# Side-chain replacements in a minibinder against the TNT 1-94 Pol polyprotein

The starting design was a 92-residue minibinder that laid two helices against a largely helical, hydrophobic face of its target. That target was the retrovirus-related Pol polyprotein from transposon TNT 1-94, from Endopterygota, or possibly one domain of it.

Target sequence: MTSNYLANIPKLKGRENYEEWCFAVQNVLVLENMASAITQRLAASSTETQNSDDAKAKAKLVLTIDPSLYVYIKYAATTYDLWEKLKNLFDDTGYTRKIGLLRKLINIRLENCDSMTQYVTQIVETSQRLQGTGFKISDEWIGALMLAGLPEKYGPMLMAIEHSGIEISAECRCHKNEADGHV

Starting design: NEEEDEEDGLSEEDKEDLEDLAKVIFSELKEAAKDEDIDEAKIELVLAFLNFAIKFAKVLEKEMPDSKDVKELLERFIRLQNFSKERKKRQQ

Co-folded model of the target and the binder:
Amino acid sequence: MTSNYLANIPKLKGRENYEEWCFAVQNVLVLENMASAITQRLAASSTETQNSDDAKAKAKLVLTIDPSLYVYIKYAATTYDLWEKLKNLFDDTGYTRKIGLLRKLINIRLENCDSMTQYVTQIVETSQRLQGTGFKISDEWIGALMLAGLPEKYGPMLMAIEHSGIEISAECRCHKNEADGHV
Amino acid sequence: NEEEDEEDGLSEEDKEDLEDLAKVIFSELKEAAKDEDIDEAKIELVLAFLNFAIKFAKVLEKEMPDSKDVKELLERFIRLQNFSKERKKRQQ
């Protein structure tokens, strides 16, 4: 009775599901006693059995990958090489992904959007994605992002918003309004 | 009759555009705040946007003191803020 646990894994489509795919694949490889295939390189003196087991593991992983990605992985000789190639392509949960999302976020401008709805949606969605990387976005940054993407003609009015926030922060005065959000 | 050109101030068209932006901000934040799968981190982000939105609407109210739409919009932001604060409490 042969079970293919990997058949139940959603196919890797790219960066958007790489972390989920990695978690699922790692657990399945543990269940199949193949976890070493992605943690250790095959030795130059590897046996035919070790080479065959690796080829089987590699074939199984390829079946969990969307065909659009085959061009990037077709030259990987071993399962370890395949894993490292995908990691180099998509493992972007650290510094690089944070920077990419930050650059996207600060460059969203109303004049480059098809509608006000698209403008607001892109800011909110990109902010959520950035927060998902562990980056904390402060209230001050949210205000700055919303203002920076607007046409310059609105600047004088919107500076009143910034001065209010800056003045409050500098004075640490928060008693002018009710403590709760009562309407 | 030529009025003195002041370098400041927003045209009535600009004020209407900013009011429309505020309405869009409300619509998007309402959708985000009422997401069934929202977690505490997303609620905190929505609250951060609402803090800005309320300040923005207050500035609009100053610029358009007779606008009933702006006054109603400010009240809607505050109600959404209260709704989101209550959801945050339930998730803690």
């Amino acid at each position: 009775m042969t079970s293919n646990y990997l058949a139940n894994i959603p196919k890797l489509k790219g960066r958007e599901n790489y972390e989920e795919w990695c978690f699922a694949v790692q657990n399945v490889l543990v269940l199949e006693n193949m976890a070493s295939a992605i943690t250790q390189r095959l030795a130059a003196s590897s046996t035919e059995t070790q080479n065959s087991d690796d080829a089987k593991a590699k074939a199984k992983l390829v079946l969990t990958i969307d065909p659009s990605l085959y061009v990037y992985i077709k030259y990987a000789a071993t399962t370890y090489d395949l894993w490292e190639k995908l990691k180099n392509l998509f493992d972007d949960t650290g510094y690089t992904r944070k920077i990419g999302l930050l650059r996207k976020l600060i460059n969203i401008r109303l004049e480059n959007c098809d509608s006000m709805t698209q403008y607001v949606t892109q800011i909110v969605e990109t902010s959520q994605r950035l927060q998902g990387t562990g980056f904390k976005i402060s209230d001050e940054w949210i205000g700055a992002l919303m203002l920076a993407g607007l046409p310059e003609k609105y600047g004088p009015m919107l500076m009143a918003i910034e001065h209010s926030g800056i003045e409050i922060s500098a004075e640490c005065r928060c008693h002018k309004n009710e403590a709760d959000g009562h309407v | 009759n030529e009025e003195e050109d002041e370098e400041d101030g927003l045209s009535e068209e600009d004020k209407e555009d900013l009011e429309d932006l505020a309405k869009v901000i409300f619509s998007e934040l309402k959708e985000a705040a009422k997401d069934e799968d929202i977690d505490e981190a997303k609620i905190e982000l929505v609250l951060a946007f609402l803090n800005f939105a309320i300040k923005f609407a207050k500035v609009l109210e100053k610029e358009m003191p007779d606008s009933k739409d702006v006054k109603e919009l400010l009240e809607r932001f505050i109600r959404l803020q209260n709704f989101s604060k209550e959801r945050k409490k339930r998730q803690q």

Below, residues numbered above 100 belong to the target and the rest to the binder. Helix 1 ran from the target's K153 and Y154 past M116 to V120 and T121. Helix 2 stretched from Q131 across I142 and M146 to M157 and I161. All structures and binding outcomes here came from computational prediction, not from experiment. Each step was made on the best design so far, called the baseline, and compared with it.

## 1. D8→L

D8→L ranked level with the baseline and was not kept. The loop aspartate had no stable contact, whereas leucine reached the target's P156. Elsewhere, A48 and N51 lost hold of D139, which may have offset any gain.

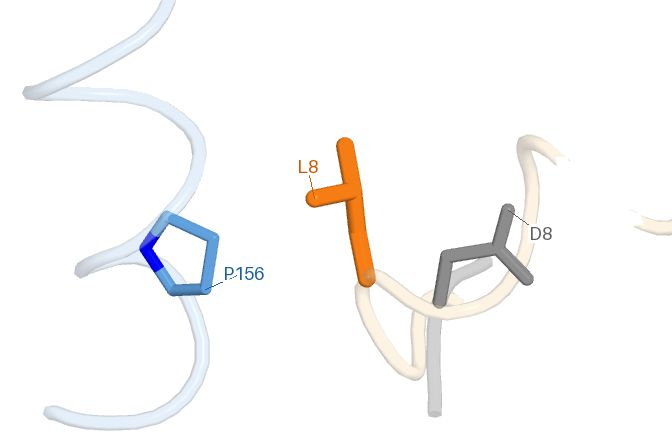
D8→L beside target P156, with the old side chain gray, the new one orange and target residues blue. Only one of the repeated predictions is pictured each time, with dashes for its possible hydrogen bonds; the text follows the consensus of the predictions, so the two can differ.

## 2. D14→M/K42→D

D14→M/K42→D scored far below the baseline, and the variant could not be placed reliably. In helix 1, D14 had formed a salt bridge with K153 and rested against Y154, while K42 in helix 2 had only grazed Q131. Removing the first charge or reversing the second could have been responsible.

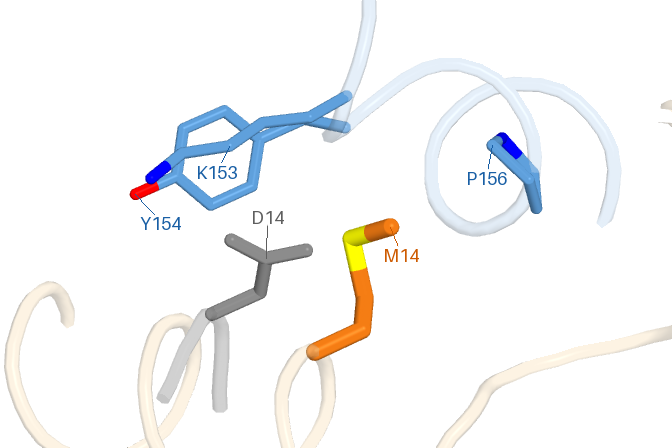
D14→M with target K153, Y154 and P156.

## 3. F49→M

F49→M was predicted to bind more weakly. The ring, in helix 2, had lain among the target's I123, V124, S127, I142 and M146, but methionine retained only V124 and I142. A slim, flexible chain probably filled this broad hydrophobic site less completely.

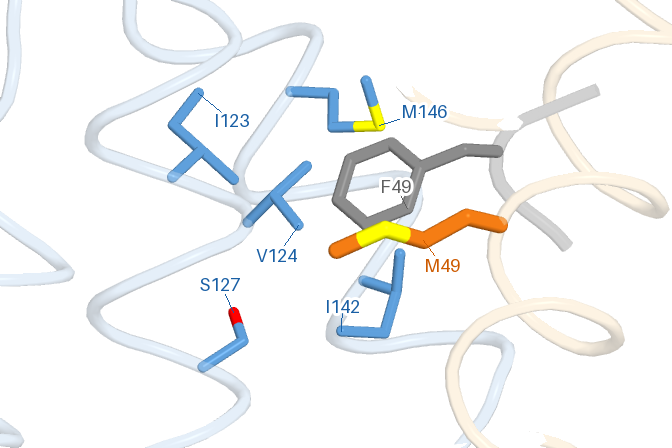
F49→M among target I123, V124, S127, I142 and M146.

## 4. D20→E/A32→Q

D20→E/A32→Q ranked higher and became the baseline. Both positions lay in helix 1. E20 rested on the target's M116, as aspartate had. A32 had hardly reached Q128, whereas the longer glutamine hydrogen-bonded to it and leaned on V124. Those contacts offered a plausible explanation, though neither replacement was tried alone.

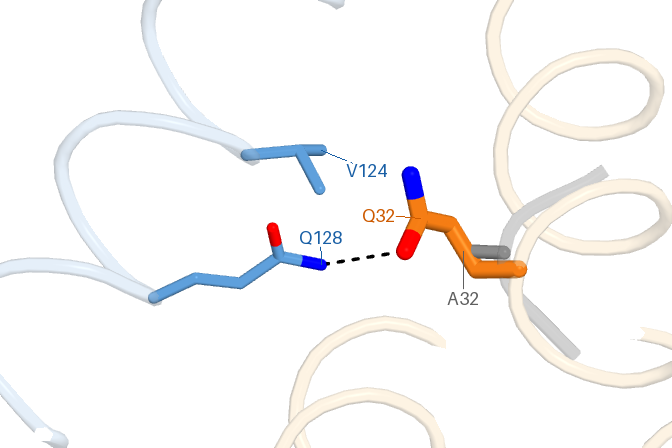
A32→Q with target V124 and Q128.

## 5. D14→W/V24→L/F49→V/K55→A

D14→W/V24→L/F49→V/K55→A was inferior by the score, and the binder shifted on the target. W14 gave up the K153 salt bridge and lay against Y154, P156 and M157. L24 kept V120 but lost M116 and T117, V49 met only V120, and position 55 moved from G165 to I161.

E13 took over the bridge to K153, and D17 and E20 made new contacts with M116. However, L18 left Y154 and M157, and L21 left L150. Lost hydrophobic packing may have outweighed the gains.

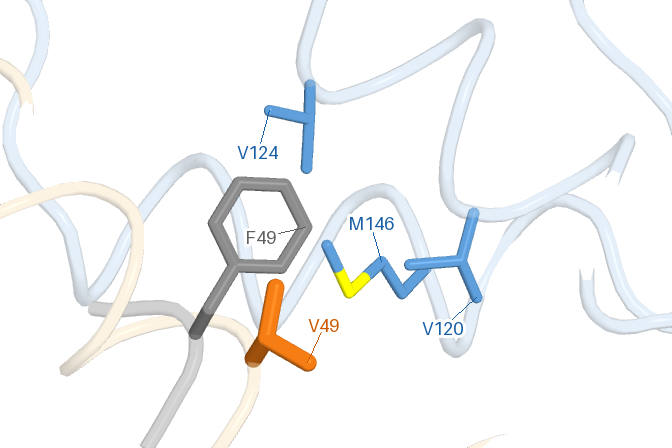
F49→V with target V120, V124 and M146, the old binder laid onto the new pose.

## 6. F49→V/L60→I

F49→V/L60→I was predicted to destabilize the complex severely, leaving no dependable binding arrangement. Valine was presumably too short to span the F49 site from I123 to M146. L60 had touched M157, and branching close to the backbone there may also have hurt, since it suits a helix less well.

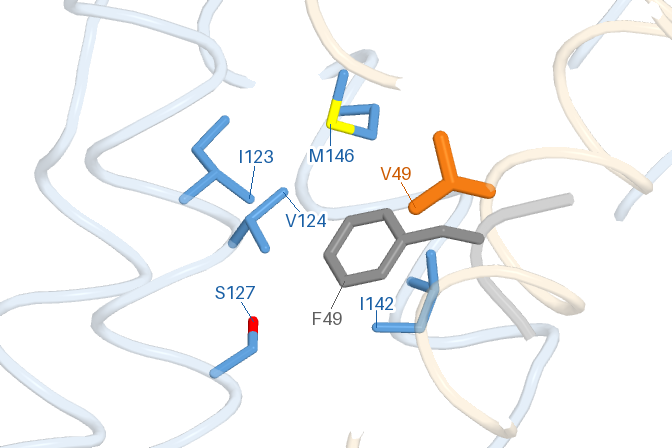
F49→V with target I123, V124, S127, I142 and M146, the variant laid onto the earlier design's pose.

## 7. A48→K

A48→K was predicted to bind more tightly and was carried forward. Alanine, in helix 2, had touched the target's D139. Lysine lay along I142 and hydrogen-bonded to the backbone of I137, so both its hydrocarbon stem and its charged tip appeared useful. Elsewhere, E28 gained contact with T121 and K42 with Q128, while N51 lost its hydrogen bond to D139.

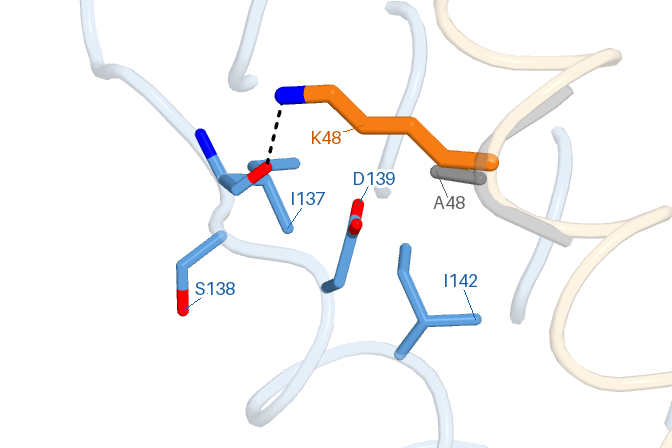
A48→K beside target I137, S138, D139 and I142.

## 8. K48→R

K48→R ranked lower. Arginine preserved the positive charge and the hydrogen bond to the I137 backbone but lost the contact with I142. This suggested that the fit of lysine's stem mattered as well as its charge.

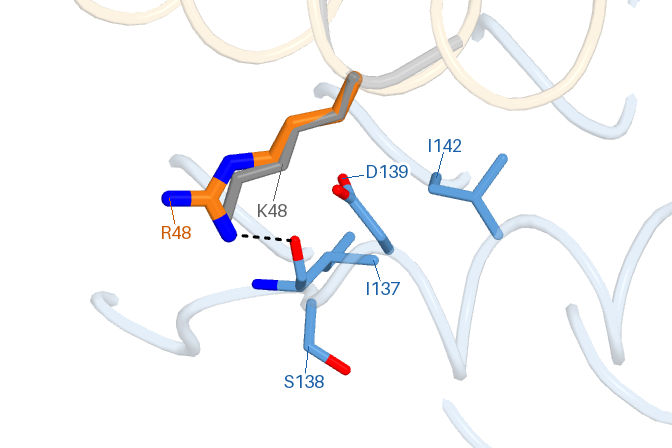
K48→R with target I137, S138, D139 and I142, the old binder laid onto the new pose.

## 9. D14→Q/Q32→T

D14→Q/Q32→T scored far below the baseline, with the binder's position left uncertain. Neutral glutamine could not reproduce the salt bridge from D14 to K153, and the shorter threonine may not have reached V124 as Q32 had. Their effects could not be separated.

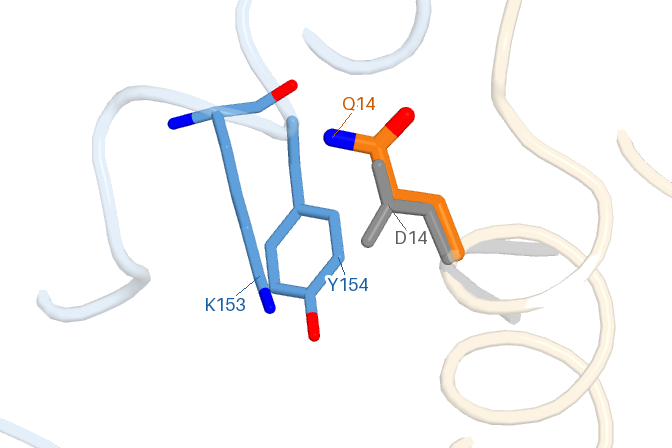
D14→Q with target K153 and Y154, the variant laid onto the earlier design's pose.

## 10. L45→N

L45→N was predicted to bind much more weakly, and no trustworthy complex emerged. In helix 2, leucine had nestled against the target's S127, Q128, Q131 and I137. Although most of these are polar, the position seemed to need a nonpolar side chain, perhaps because an amide would be shielded from water without finding good hydrogen-bond partners.

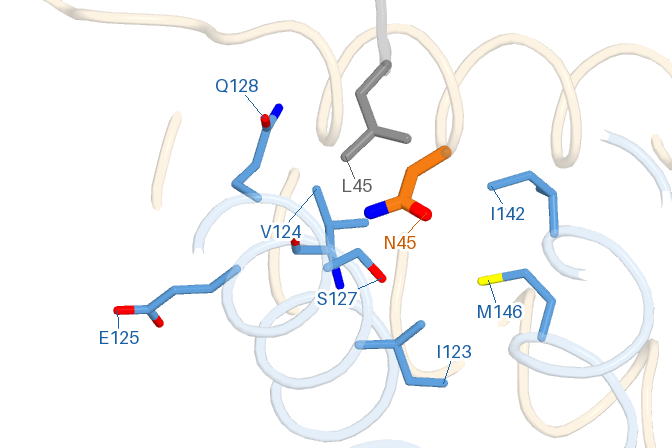
L45→N with target I123, V124, E125, S127, Q128, I142 and M146, the variant laid onto the earlier design's pose.

## 11. E28→K/L29→A/K48→E/L60→M

E28→K/L29→A/K48→E/L60→M ranked far lower and gave no reliable placement. E28 had touched V120 and V124 and hydrogen-bonded to T121, L29 had brushed V124, and L60 had met M157. Glutamate at 48 could not donate lysine's hydrogen bond to I137 and would bring negative charge near D139. That made it a reasonable suspect, but an unproven one.

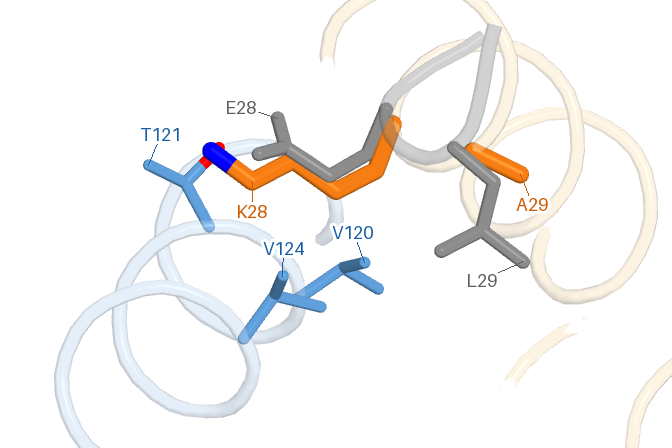
E28→K and L29→A with target V120, T121 and V124, the variant laid onto the earlier design's pose.

## 12. E3→D/E28→V/L45→V/Q81→R

E3→D/E28→V/L45→V/Q81→R was superior by the score, and all four replacements entered the baseline. Positions 3, in the opening loop, and 81, in helix 3, had no lasting target contact before or after. V28 kept V120 but gave up T121 and V124. V45 stayed against S127, Q128 and Q131 while losing I137. A41 also lost its backbone hydrogen bond to Q131, and F52 its contact with I142.

These losses did not explain the gain, although small nonpolar side chains were evidently acceptable at 28 and 45.

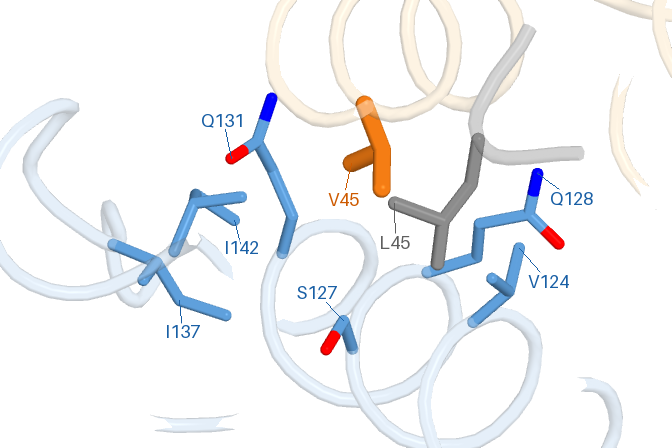
L45→V with target V124, S127, Q128, Q131, I137 and I142.

## 13. D14→E/K55→G/V59→M/R79→A

D14→E/K55→G/V59→M/R79→A was predicted to destabilize the complex greatly, and the binder moved. D14 had engaged K153 and Y154, and V59 had sat against M157, A160 and I161, but neither successor held a contact. Positions 55 and 79 remained unengaged. Glycine may have loosened helix 2, or methionine may have crowded the site that valine had fitted.

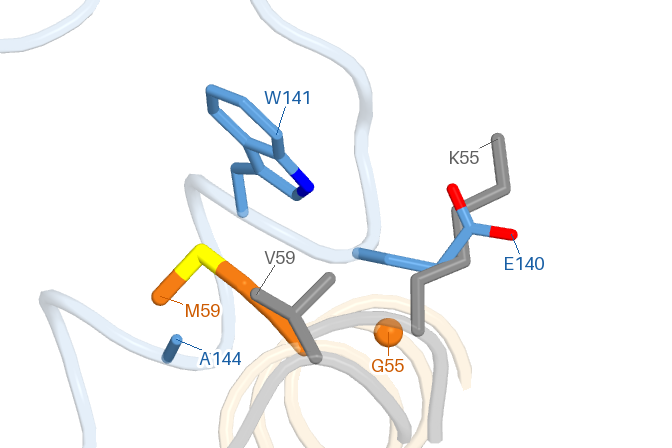
V59→M and K55→G with target E140, W141 and A144, the old binder laid onto the new pose.

## 14. D8→L

D8→L, now on a different baseline, again left the rank essentially unchanged and was not adopted. Aspartate had skimmed the target's P156, and leucine settled against M157. An extra hydrophobic contact from this probably flexible loop seemed to be worth little.

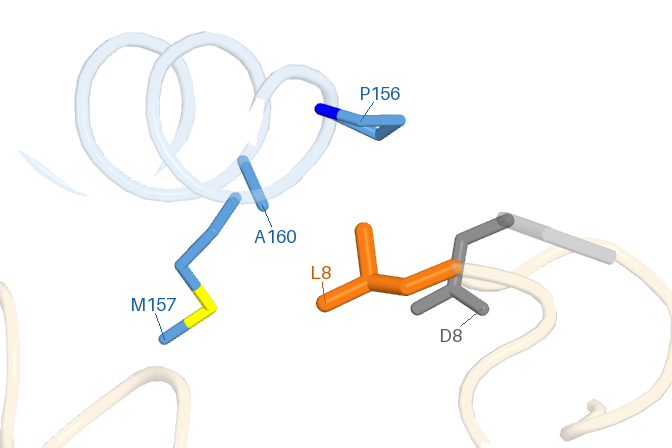
D8→L near target P156, M157 and A160.

## 15. D17→E/V28→A/E63→K/R79→S

D17→E/V28→A/E63→K/R79→S was far inferior by the score, with a shifted pose. D17 had only skirted M116 and Y154, whereas E17 formed a salt bridge with K153 and leaned on Y154, both of which D14 lost. A28 kept V120 and added M116, position 63 traded a faint contact with M157 for one with S164, and position 79 stayed clear.

Elsewhere, L21 gained Y154, V45 gained V124 and K48 gained contact with I137, while E20 lost M116. The contacts did not clearly account for so large a drop.

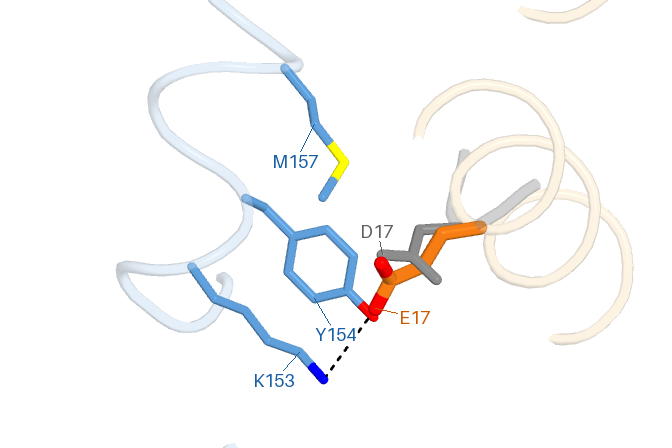
D17→E with target K153, Y154 and M157, the old binder laid onto the new pose.

## 16. L18→I/K42→L/F52→L/R79→Y

L18→I/K42→L/F52→L/R79→Y ranked far below the baseline, and its binding mode was unresolved. L18 had lain against Y154 and M157, K42 had touched Q128 and shared a backbone hydrogen bond with it, and R79 had no stable contact. F52 had covered G143, M146 and L147. Glycine leaves room for a flat ring, which leucine may have filled poorly, but this replacement was not isolated.

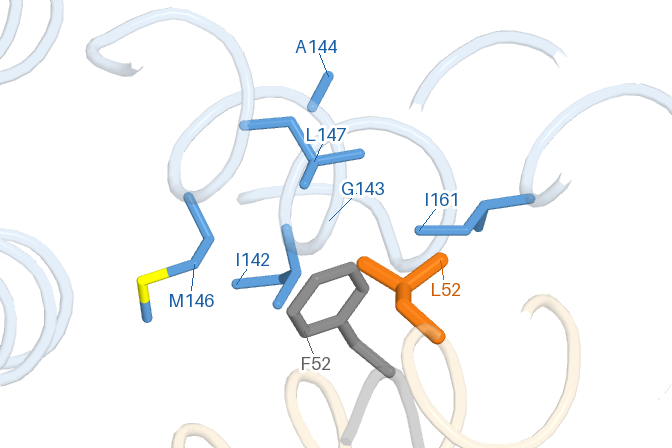
F52→L with target I142, G143, A144, M146, L147 and I161, the variant laid onto the earlier design's pose.

## 17. L10→I/D17→E/V45→S/F56→H

L10→I/D17→E/V45→S/F56→H was predicted to bind far more weakly and could not be positioned with certainty. L10 had touched M157, and D17 had lain at the fringe of M116 and Y154. V45 had rested on S127, Q128 and Q131, and F56 on M157 and I161. Making these last two positions more polar may have been costly, in line with L45→N.

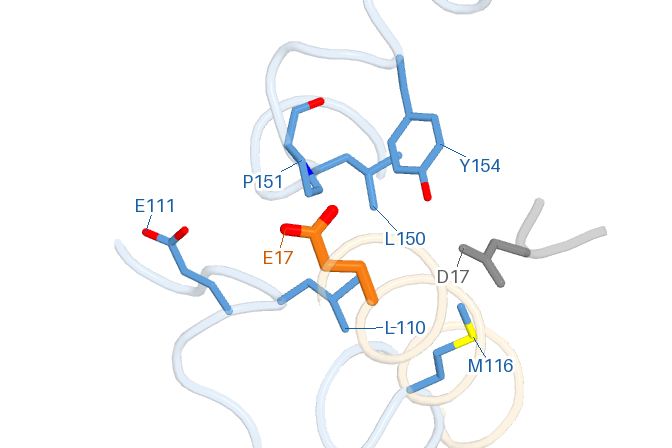
D17→E with target L110, E111, M116, L150, P151 and Y154, the variant laid onto the earlier design's pose.

## 18. D14→E/K34→V/K55→M/R81→L

D14→E/K34→V/K55→M/R81→L scored about even with the baseline and was not retained. E14 kept Y154 but lost the K153 salt bridge. Unlike the unengaged lysine, M55 reached I161, G165 and I168, while positions 34 and 81 stayed off the target. The new packing may have compensated for the lost bridge, which was not indispensable here.

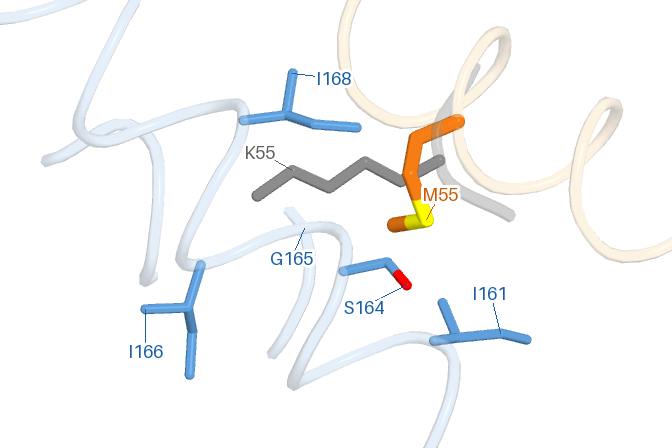
K55→M with target I161, S164, G165, I166 and I168.

## The final design

The best design came from step 12 and carried E3→D/D20→E/E28→V/A32→Q/L45→V/A48→K/Q81→R. It ranked far above the start, with a confidently predicted interface in which K48 also formed a salt bridge with the target's D139.

Final sequence: NEDEDEEDGLSEEDKEDLEELAKVIFSVLKEQAKDEDIDEAKIEVVLKFLNFAIKFAKVLEKEMPDSKDVKELLERFIRLRNFSKERKKRQQ

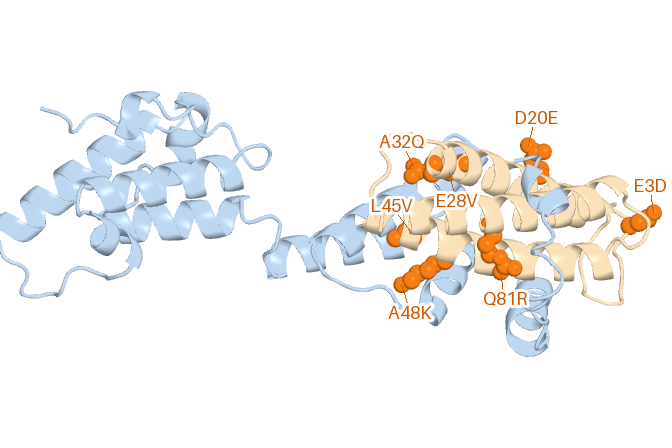
The whole final complex, with the target pale blue, the binder pale orange and side chains that differ from the start as orange spheres.

## What this target wants from a binder

The predictions favored a hydrophobic centre, with F49 spanning the target's I123, V124, I142 and M146, and F52 over G143 and L147. Around it, L21, V24, I25 and V28 covered the M116 and V120 side, while L10, L18, F56, V59 and L60 gathered around M157. Most of these were never varied alone, so the evidence was strongest for the ring at 49 and for a nonpolar residue, leucine or valine, at 45.

At the edges, the predictions favored lysine at 48, reaching I137, D139 and I142. Glutamine at 32 beside Q128 and aspartate at 14 beside K153 also fitted well, though neither was isolated. They disfavored slimmer side chains at 49, polar ones at 45 and arginine at 48, and gave no reward for leucine at loop position 8.